# Redesigning a minibinder against a cupin-like protein, one substitution at a time

The target is the ChrR Cupin-like domain-containing protein from Modestobacter sp. DSM 44400.

Target sequence: MDPDERIPYRGEQPYGVSDDLVVLGALDIDASDERLWVSQARDVTFRPLLLSVSQGYFVNILRVRRSGILSRHRHAGPVHALTLRGRWHYLEHDWWAEEGGYSFEPPGDIHTLEVPDGVEEMTTLFHVTGAYI

Starting binder, a 75-residue minibinder: METIKEKLRRVLREYGLDSADFDEESLDGDVDEFYRELMRAFAKAGADVALLYKDEDGRMVVQVRKDGKVKKYTF

Folding the sequences together gives this model.
Amino acid sequence: MDPDERIPYRGEQPYGVSDDLVVLGALDIDASDERLWVSQARDVTFRPLLLSVSQGYFVNILRVRRSGILSRHRHAGPVHALTLRGRWHYLEHDWWAEEGGYSFEPPGDIHTLEVPDGVEEMTTLFHVTGAYI
Amino acid sequence: METIKEKLRRVLREYGLDSADFDEESLDGDVDEFYRELMRAFAKAGADVALLYKDEDGRMVVQVRKDGKVKKYTF
């Protein structure tokens, strides 16, 4: 690339005034400002990152500090997960979500999420799409 | 110190919604109930976008776009 051709687009943006969202240090889950976490149950909290009403999706980080069955849900849209700490699985499947792992869930399945005994903390980023339209 | 739920209730009230207009129990439910009710509430308020994120200073930001106008609440 010719260095003199590093010219940003200078025309009008097609999407109006929405800013990009940059969350530095999103994976630094130990540097926790507790004001960013929403209590779901004893020892279960989540940290909202993004909610889009018009496009029907959200991104959050779930933090679980107990074992057991956390939820049973059916999502109409696909779910992406990145496990940041600990491990978990769905009772309906043979695979396990392990730290550093990415999982993709096609739409429509009923999933029962369990954190097994011996896991001191499970922290997972979830991107949930299409679930509430 | 004000929680995310208290901040969200205050933001929703600025758009004319009170406890009769959304299910506060769903805000205390699991994550799916929380987001389902928030999506429903902001849609009832006429918002096209609602964003929740942490800015460069570590503060929580709630950004709402309605009628082509964007308003940010920083906590």

All the structures and binding outcomes that follow were computed by prediction; none was measured.

## D48Y

Following D48Y, the target was predicted to be bound far worse than by the current lead, here the starting design. D48 sits on the binder's first strand, where its backbone hydrogen-bonded to target S54. With tyrosine there, the model settled on no trustworthy placement, so no new contacts can be read. The much larger side chain may have crowded that strand edge. D48 stayed.

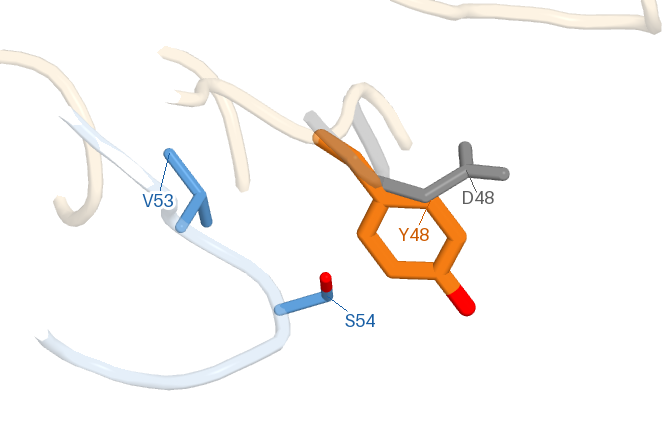
D48Y, with the old side chain in gray, the new one in orange and target residues V53 and S54 in blue; the variant is laid onto the earlier design's pose. Dashes in these pictures mark polar contacts in a single prediction; the text follows the consensus of the predictions, so the two can differ.

## F34K

Relative to the current lead, F34K was predicted to weaken the association with the target greatly. F34 is on the binder's third helix, and its ring lay against target V38 and F46, two nonpolar side chains. Lysine left the complex without a dependable pose. A likely reason is that a positive charge is poorly suited to a greasy patch. F34 stayed.

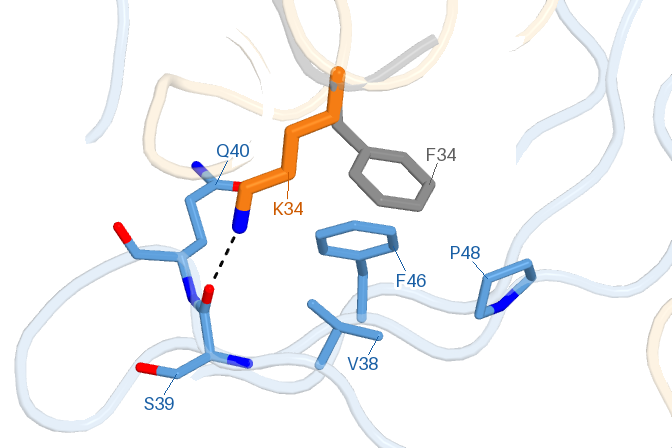
F34K, shown with target residues V38, S39, Q40, F46 and P48.

## R36W

When R36W was introduced into the current lead, predicted binding held roughly steady. R36, also on helix 3, rested against target Y132, and tryptophan did the same. Away from the site, binder D30 lost its packing on target Q40, and V31 lost a backbone hydrogen bond to that residue. Perhaps a large side chain of either kind can cover Y132. With no clear gain, R36 was kept.

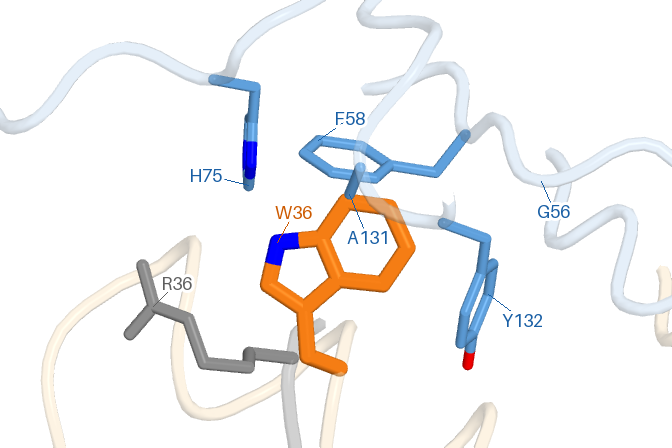
R36W, shown with target residues G56, F58, H75, A131 and Y132.

## F42Q

Once F42Q was introduced, the design became, by prediction, a much weaker binder. F42 lies further along helix 3 and only grazed target L51 and V53. Glutamine gave no reliable pose. Such slight contact doesn't explain so large a drop; the loss of a nonpolar ring may matter in some way the contacts don't show. F42 stayed.

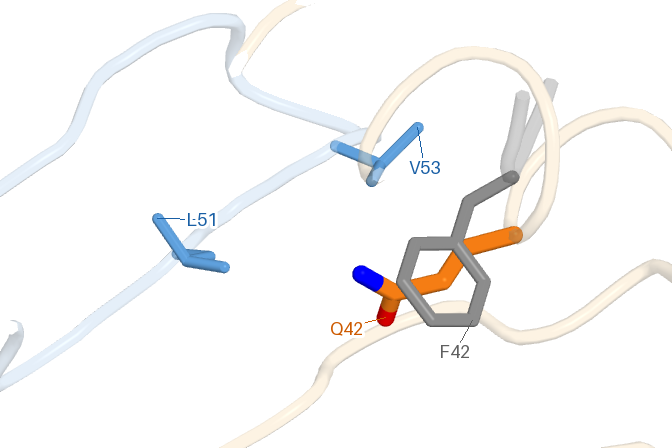
F42Q, shown with target residues L51 and V53.

## D30S

Predicted binding strength for the D30S variant seemed about level with that of the current lead. D30 sits in the loop before helix 3, where it packed on target Q40 and hydrogen-bonded to H73. The shorter, uncharged serine held no lasting contact. Nearby, V31 lost its backbone hydrogen bond to Q40, D32 its packing on H73, and Y53 its packing on L21. Since the prediction hardly moved, these contacts may add little. D30 was retained.

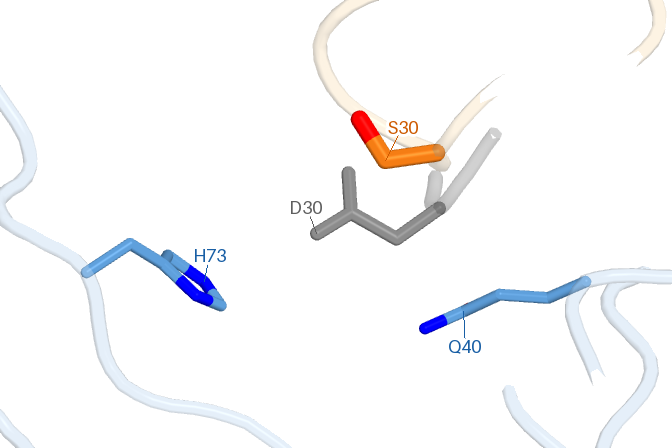
D30S, shown with target residues Q40 and H73.

## F42Y

The next substitution was F42Y, and its predicted standing was below the current lead. Tyrosine kept the aromatic ring and the same faint touch on target L51 and V53, while D32 elsewhere lost its packing on H73. The contacts at the site don't account for the decline. The added hydroxyl, a polar group, may be unwelcome here. F42 stayed.

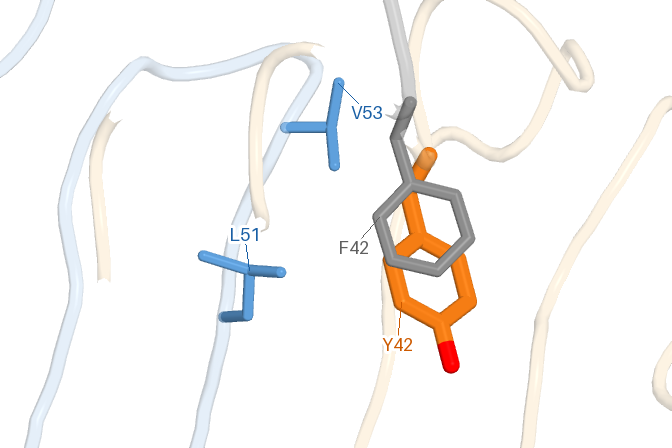
F42Y, shown with target residues L51 and V53.

## I4P

Following I4P, the target was predicted to be bound far worse than by the current lead. I4 is on the binder's first helix, and its nonpolar side chain packed on target V38. With proline, no placement could be trusted. Proline fits poorly within most helices, so the damage may have been to the binder's own shape as much as to the contact. I4 stayed.

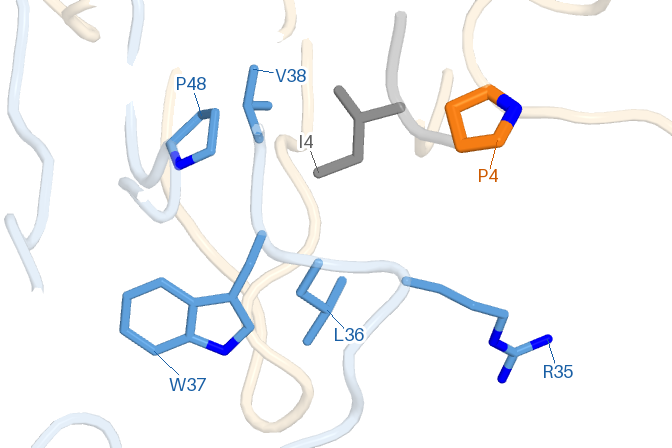
I4P, laid onto the earlier design's pose, shown with target residues R35, L36, W37, V38 and P48.

## M39V

Relative to the current lead, M39V was predicted to weaken the association with the target. M39 is a central residue of helix 3, and its long side chain reached target L51, G56, Y57, F58 and Y132. Valine is nonpolar too, but shorter, and the model lost confidence in the pose. The likeliest inference is that it could not fill the same space. M39 stayed.

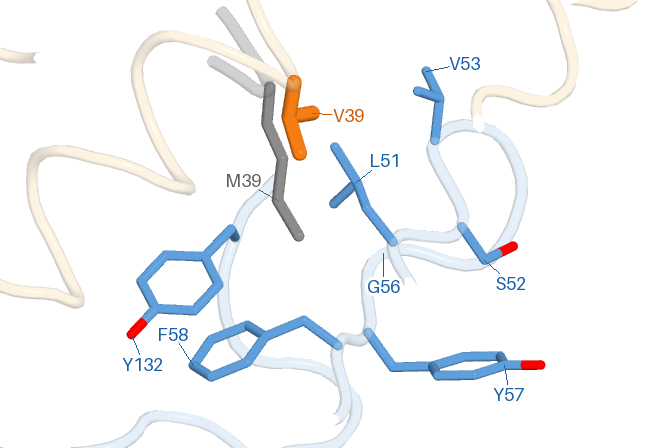
M39V, shown with target residues L51, S52, V53, G56, Y57, F58 and Y132.

## Y35R

When Y35R was introduced into the current lead, predicted binding declined sharply. Y35, on helix 3, packed on target F46, F58 and N60. Arginine is long enough to reach them, yet no confident arrangement emerged. Its charge probably sat badly against the two phenylalanines. Y35 stayed for now.

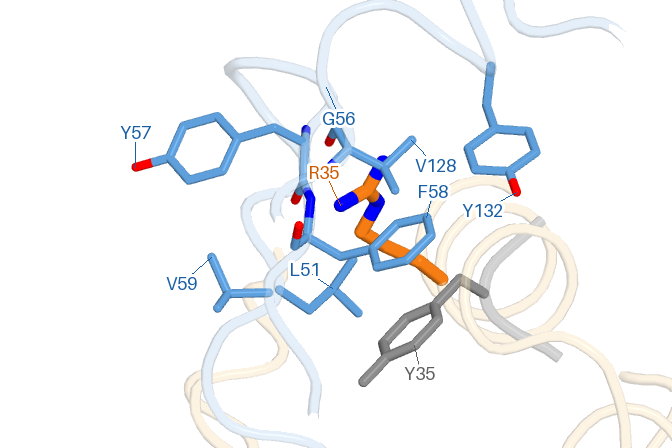
Y35R, laid onto the earlier design's pose, shown with target residues L51, G56, Y57, F58, V59, V128 and Y132.

## M39Q

Once M39Q was introduced, the design became, by prediction, a much weaker binder. This was the same helix 3 position as in M39V, with the same broad set of target contacts at stake. Glutamine is close to methionine in length but polar, and again no pose could be relied on. Taken with valine's decline, this suggests that the site favors a side chain both long and nonpolar. M39 stayed.

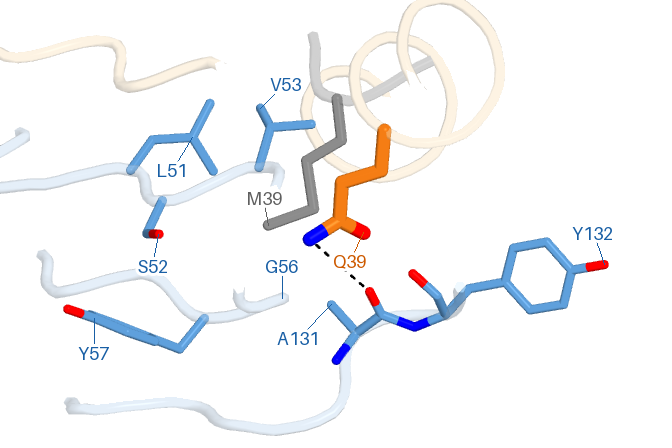
M39Q, shown with target residues L51, S52, V53, G56, Y57, A131 and Y132.

## M60N

Predicted binding strength for the M60N variant seemed higher than for the current lead. M60, on the binder's second strand, packed on target L36. Asparagine kept that contact and added a hydrogen bond to target D33, a polar partner that methionine could not serve, which may explain the gain. Elsewhere, I4 gained a backbone pairing with R35, and Y35 packed on Y132. Contacts from D30 and V31 to Q40, and from D32 to H73, dropped away. M60N was carried forward as the new lead.

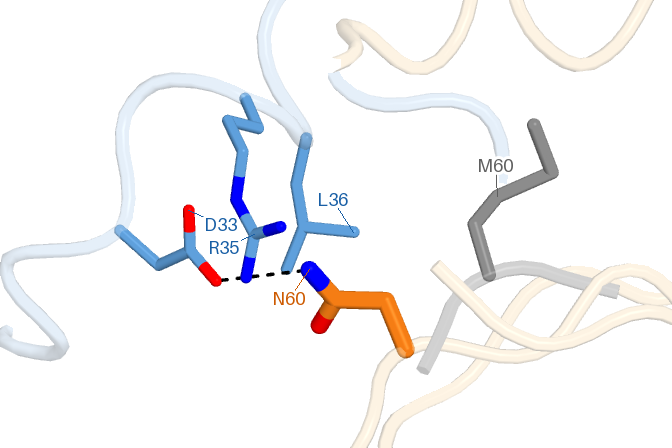
M60N, shown with target residues D33, R35 and L36.

## D48Y, now alongside N60

D48Y came round again on the new background, and its predicted standing was below the current lead. In this lead, the backbone of D48 paired with target V53 and S54. Tyrosine packed on S54, but the pairing was gone. Contacts from D30 and V31 to target Q40 returned without rescuing the prediction. Side-chain packing seems a poor exchange for the lost backbone bonds. D48 stayed.

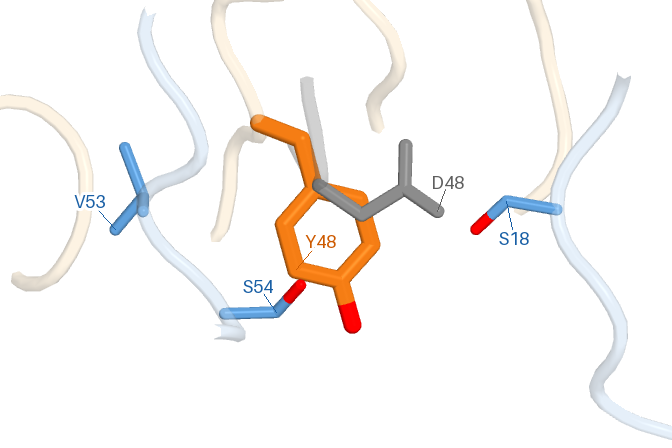
D48Y on the N60 background, shown with target residues S18, V53 and S54.

## K54Y

Following K54Y, the target was predicted to be bound far worse than by the current lead. K54, on strand 1, formed a salt bridge with target D33. Tyrosine hydrogen-bonded to D33 and packed on it and on L36, and D30, V31 and D32 regained contacts with Q40 and H73. Y35, however, lost a hydrogen bond to N60 of the target. On contacts alone this looks like a fair trade; the missing positive charge opposite D33 is the likeliest cost. K54 stayed.

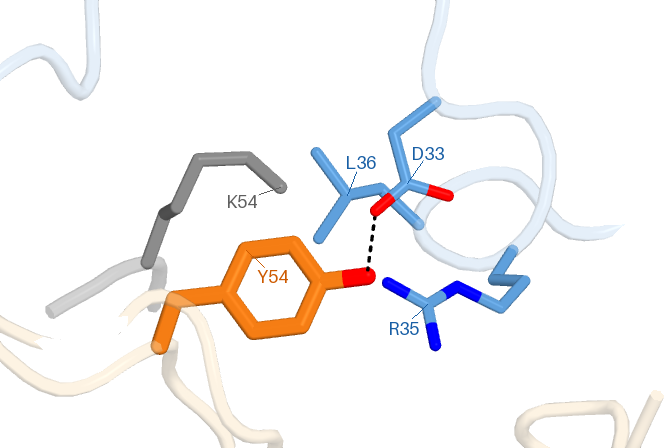
K54Y, shown with target residues D33, R35 and L36.

## F34Y

Relative to the current lead, F34Y was predicted to weaken the association with the target. F34 now packed on target V38, F46 and P48; tyrosine kept only F46. Elsewhere, T3 gained packing on R35, while Y35 lost Y132 and M39 lost F58. As with lysine, a polar group was brought to a nonpolar patch, which may be the trouble. F34 stayed.

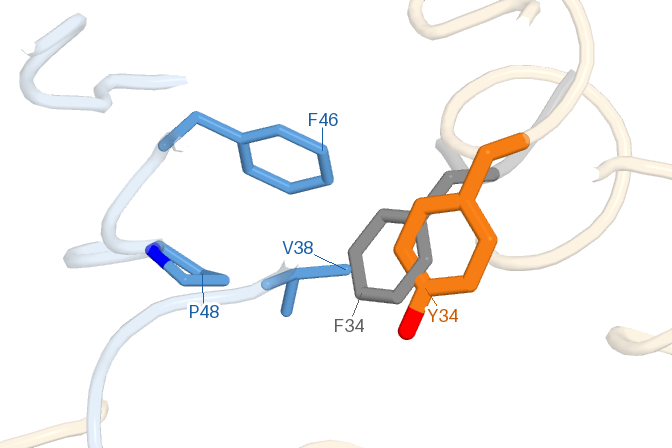
F34Y, shown with target residues V38, F46 and P48.

## D32E

When D32E was introduced into the current lead, predicted binding held roughly steady. D32, near the start of helix 3, hydrogen-bonded to target H73 and Y132. Glutamate, one carbon longer with the same charge, showed only packing on Y132. Keeping the charge may have offset the lost hydrogen bonds. D32 was retained.

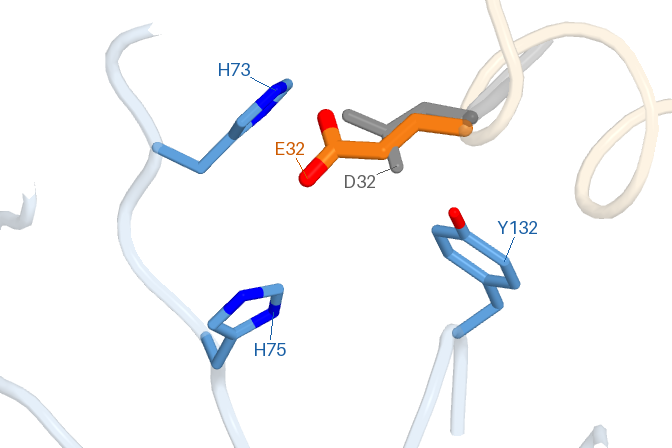
D32E, shown with target residues H73, H75 and Y132.

## F42I

Once F42I was introduced, the design became, by prediction, a much weaker binder. Isoleucine actually packed on target V53, which phenylalanine had only brushed, and M39 gained packing there too. The contacts therefore don't explain the drop. Glutamine, tyrosine and isoleucine all did worse here, so the position seems to want a ring that is also nonpolar. F42 stayed.

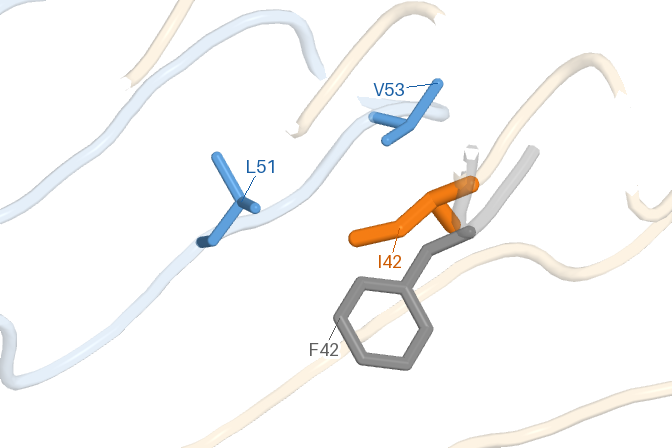
F42I, shown with target residues L51 and V53.

## Y35M

Predicted binding strength for the Y35M variant seemed far higher than for the current lead. Y35 had packed on target F46, P48, F58, N60 and Y132, with a hydrogen bond to N60. Methionine gave up that bond and settled on P48, L51 and F58. D30 regained its contacts with Q40 and H73, though D32 lost its hydrogen bond to H73. An uncharged, flexible, nonpolar side chain may simply suit this greasy surface better, which also fits arginine's failure. Y35M was carried forward, joining M60N in the new lead.

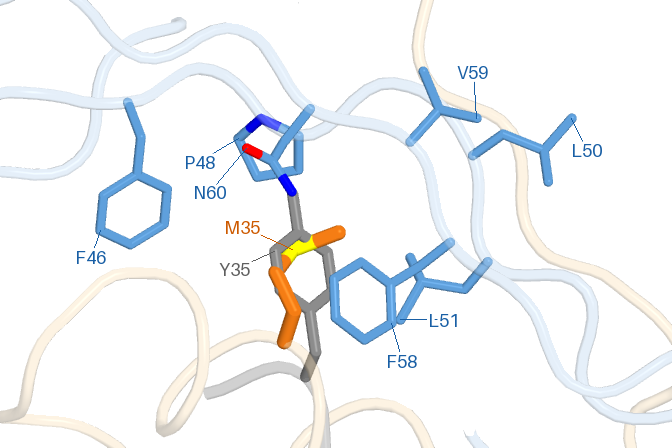
Y35M, shown with target residues F46, P48, L50, L51, F58, V59 and N60.

## G29S

G29S was the next round's substitution, and its predicted standing was below the current lead. G29 lies in the loop before helix 3 and, like the serine, made only passing contact with target Q40. The changes came further off: R36 lost a hydrogen bond to H75, and R40 and A43 lost their packing on I133, while D32 gained a hydrogen bond to H75. Serine's extra bulk may have disturbed how the helix sat, though that is uncertain. G29 stayed.

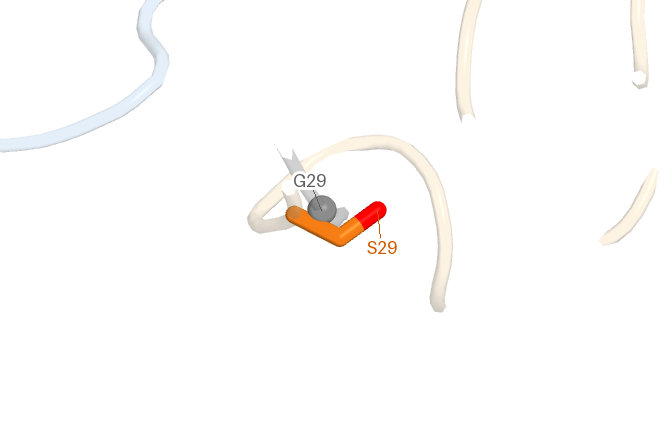
G29S, where no target residue is close enough to be drawn.

## V31I

Following V31I, the target was predicted to be bound worse than by the current lead. V31 opens helix 3, with its backbone hydrogen-bonded to target Q40 and its side chain on F46 and N60. Isoleucine kept all of that and added L62. But K5 lost V38, and R40 and A43 lost I133. One extra carbon may have been more than this snug spot allowed. V31 stayed.

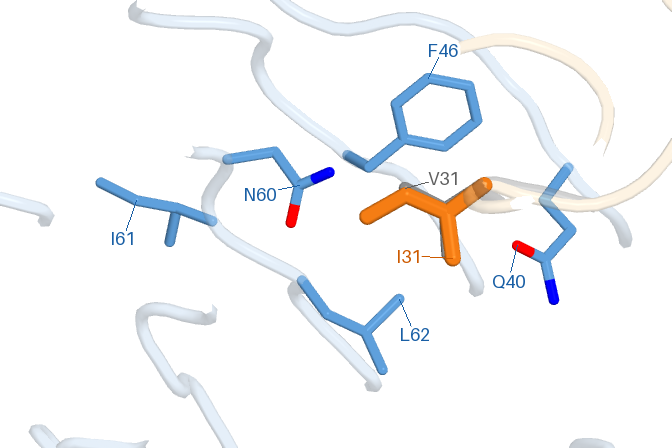
V31I, shown with target residues Q40, F46, N60, I61 and L62.

## The final design

The last lead standing was the starting design with Y35M/M60N, predicted to bind far better than the start.

Final binder sequence: METIKEKLRRVLREYGLDSADFDEESLDGDVDEFMRELMRAFAKAGADVALLYKDEDGRNVVQVRKDGKVKKYTF

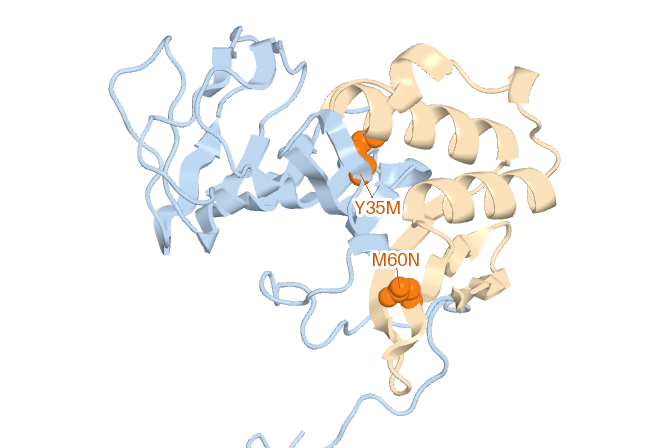
The whole final complex, with the target in pale blue, the binder in pale orange and the side chains that differ from the start as orange spheres.

## What this target wants from a binder

The predictions favor a binder whose third helix lays nonpolar side chains across the target's greasy surface. Position 34 favors phenylalanine, against V38 and F46; both lysine and tyrosine fell short. Position 35 favors methionine over tyrosine, and arginine did badly. Position 39 favors a side chain that is long and nonpolar. Position 42 favors phenylalanine, for reasons the contacts leave open.

The strands ask for something different. Near target D33, the predictions favor lysine at 54 and asparagine at 60: a positive charge and a polar group facing an acid. At 48, they favor keeping aspartate, whose backbone pairs with the target; tyrosine lost out on both backgrounds.

Positions 30, 32 and 36 looked tolerant, though only one replacement was tried at each. Small changes at 29 and 31 were still costly, and proline in the first helix was worse. What to avoid, then, is charge or added polarity on the greasy face of helix 3, bulk at the strand edge, and trading away the charge opposite D33. Extra contacts alone were no guarantee of a better prediction.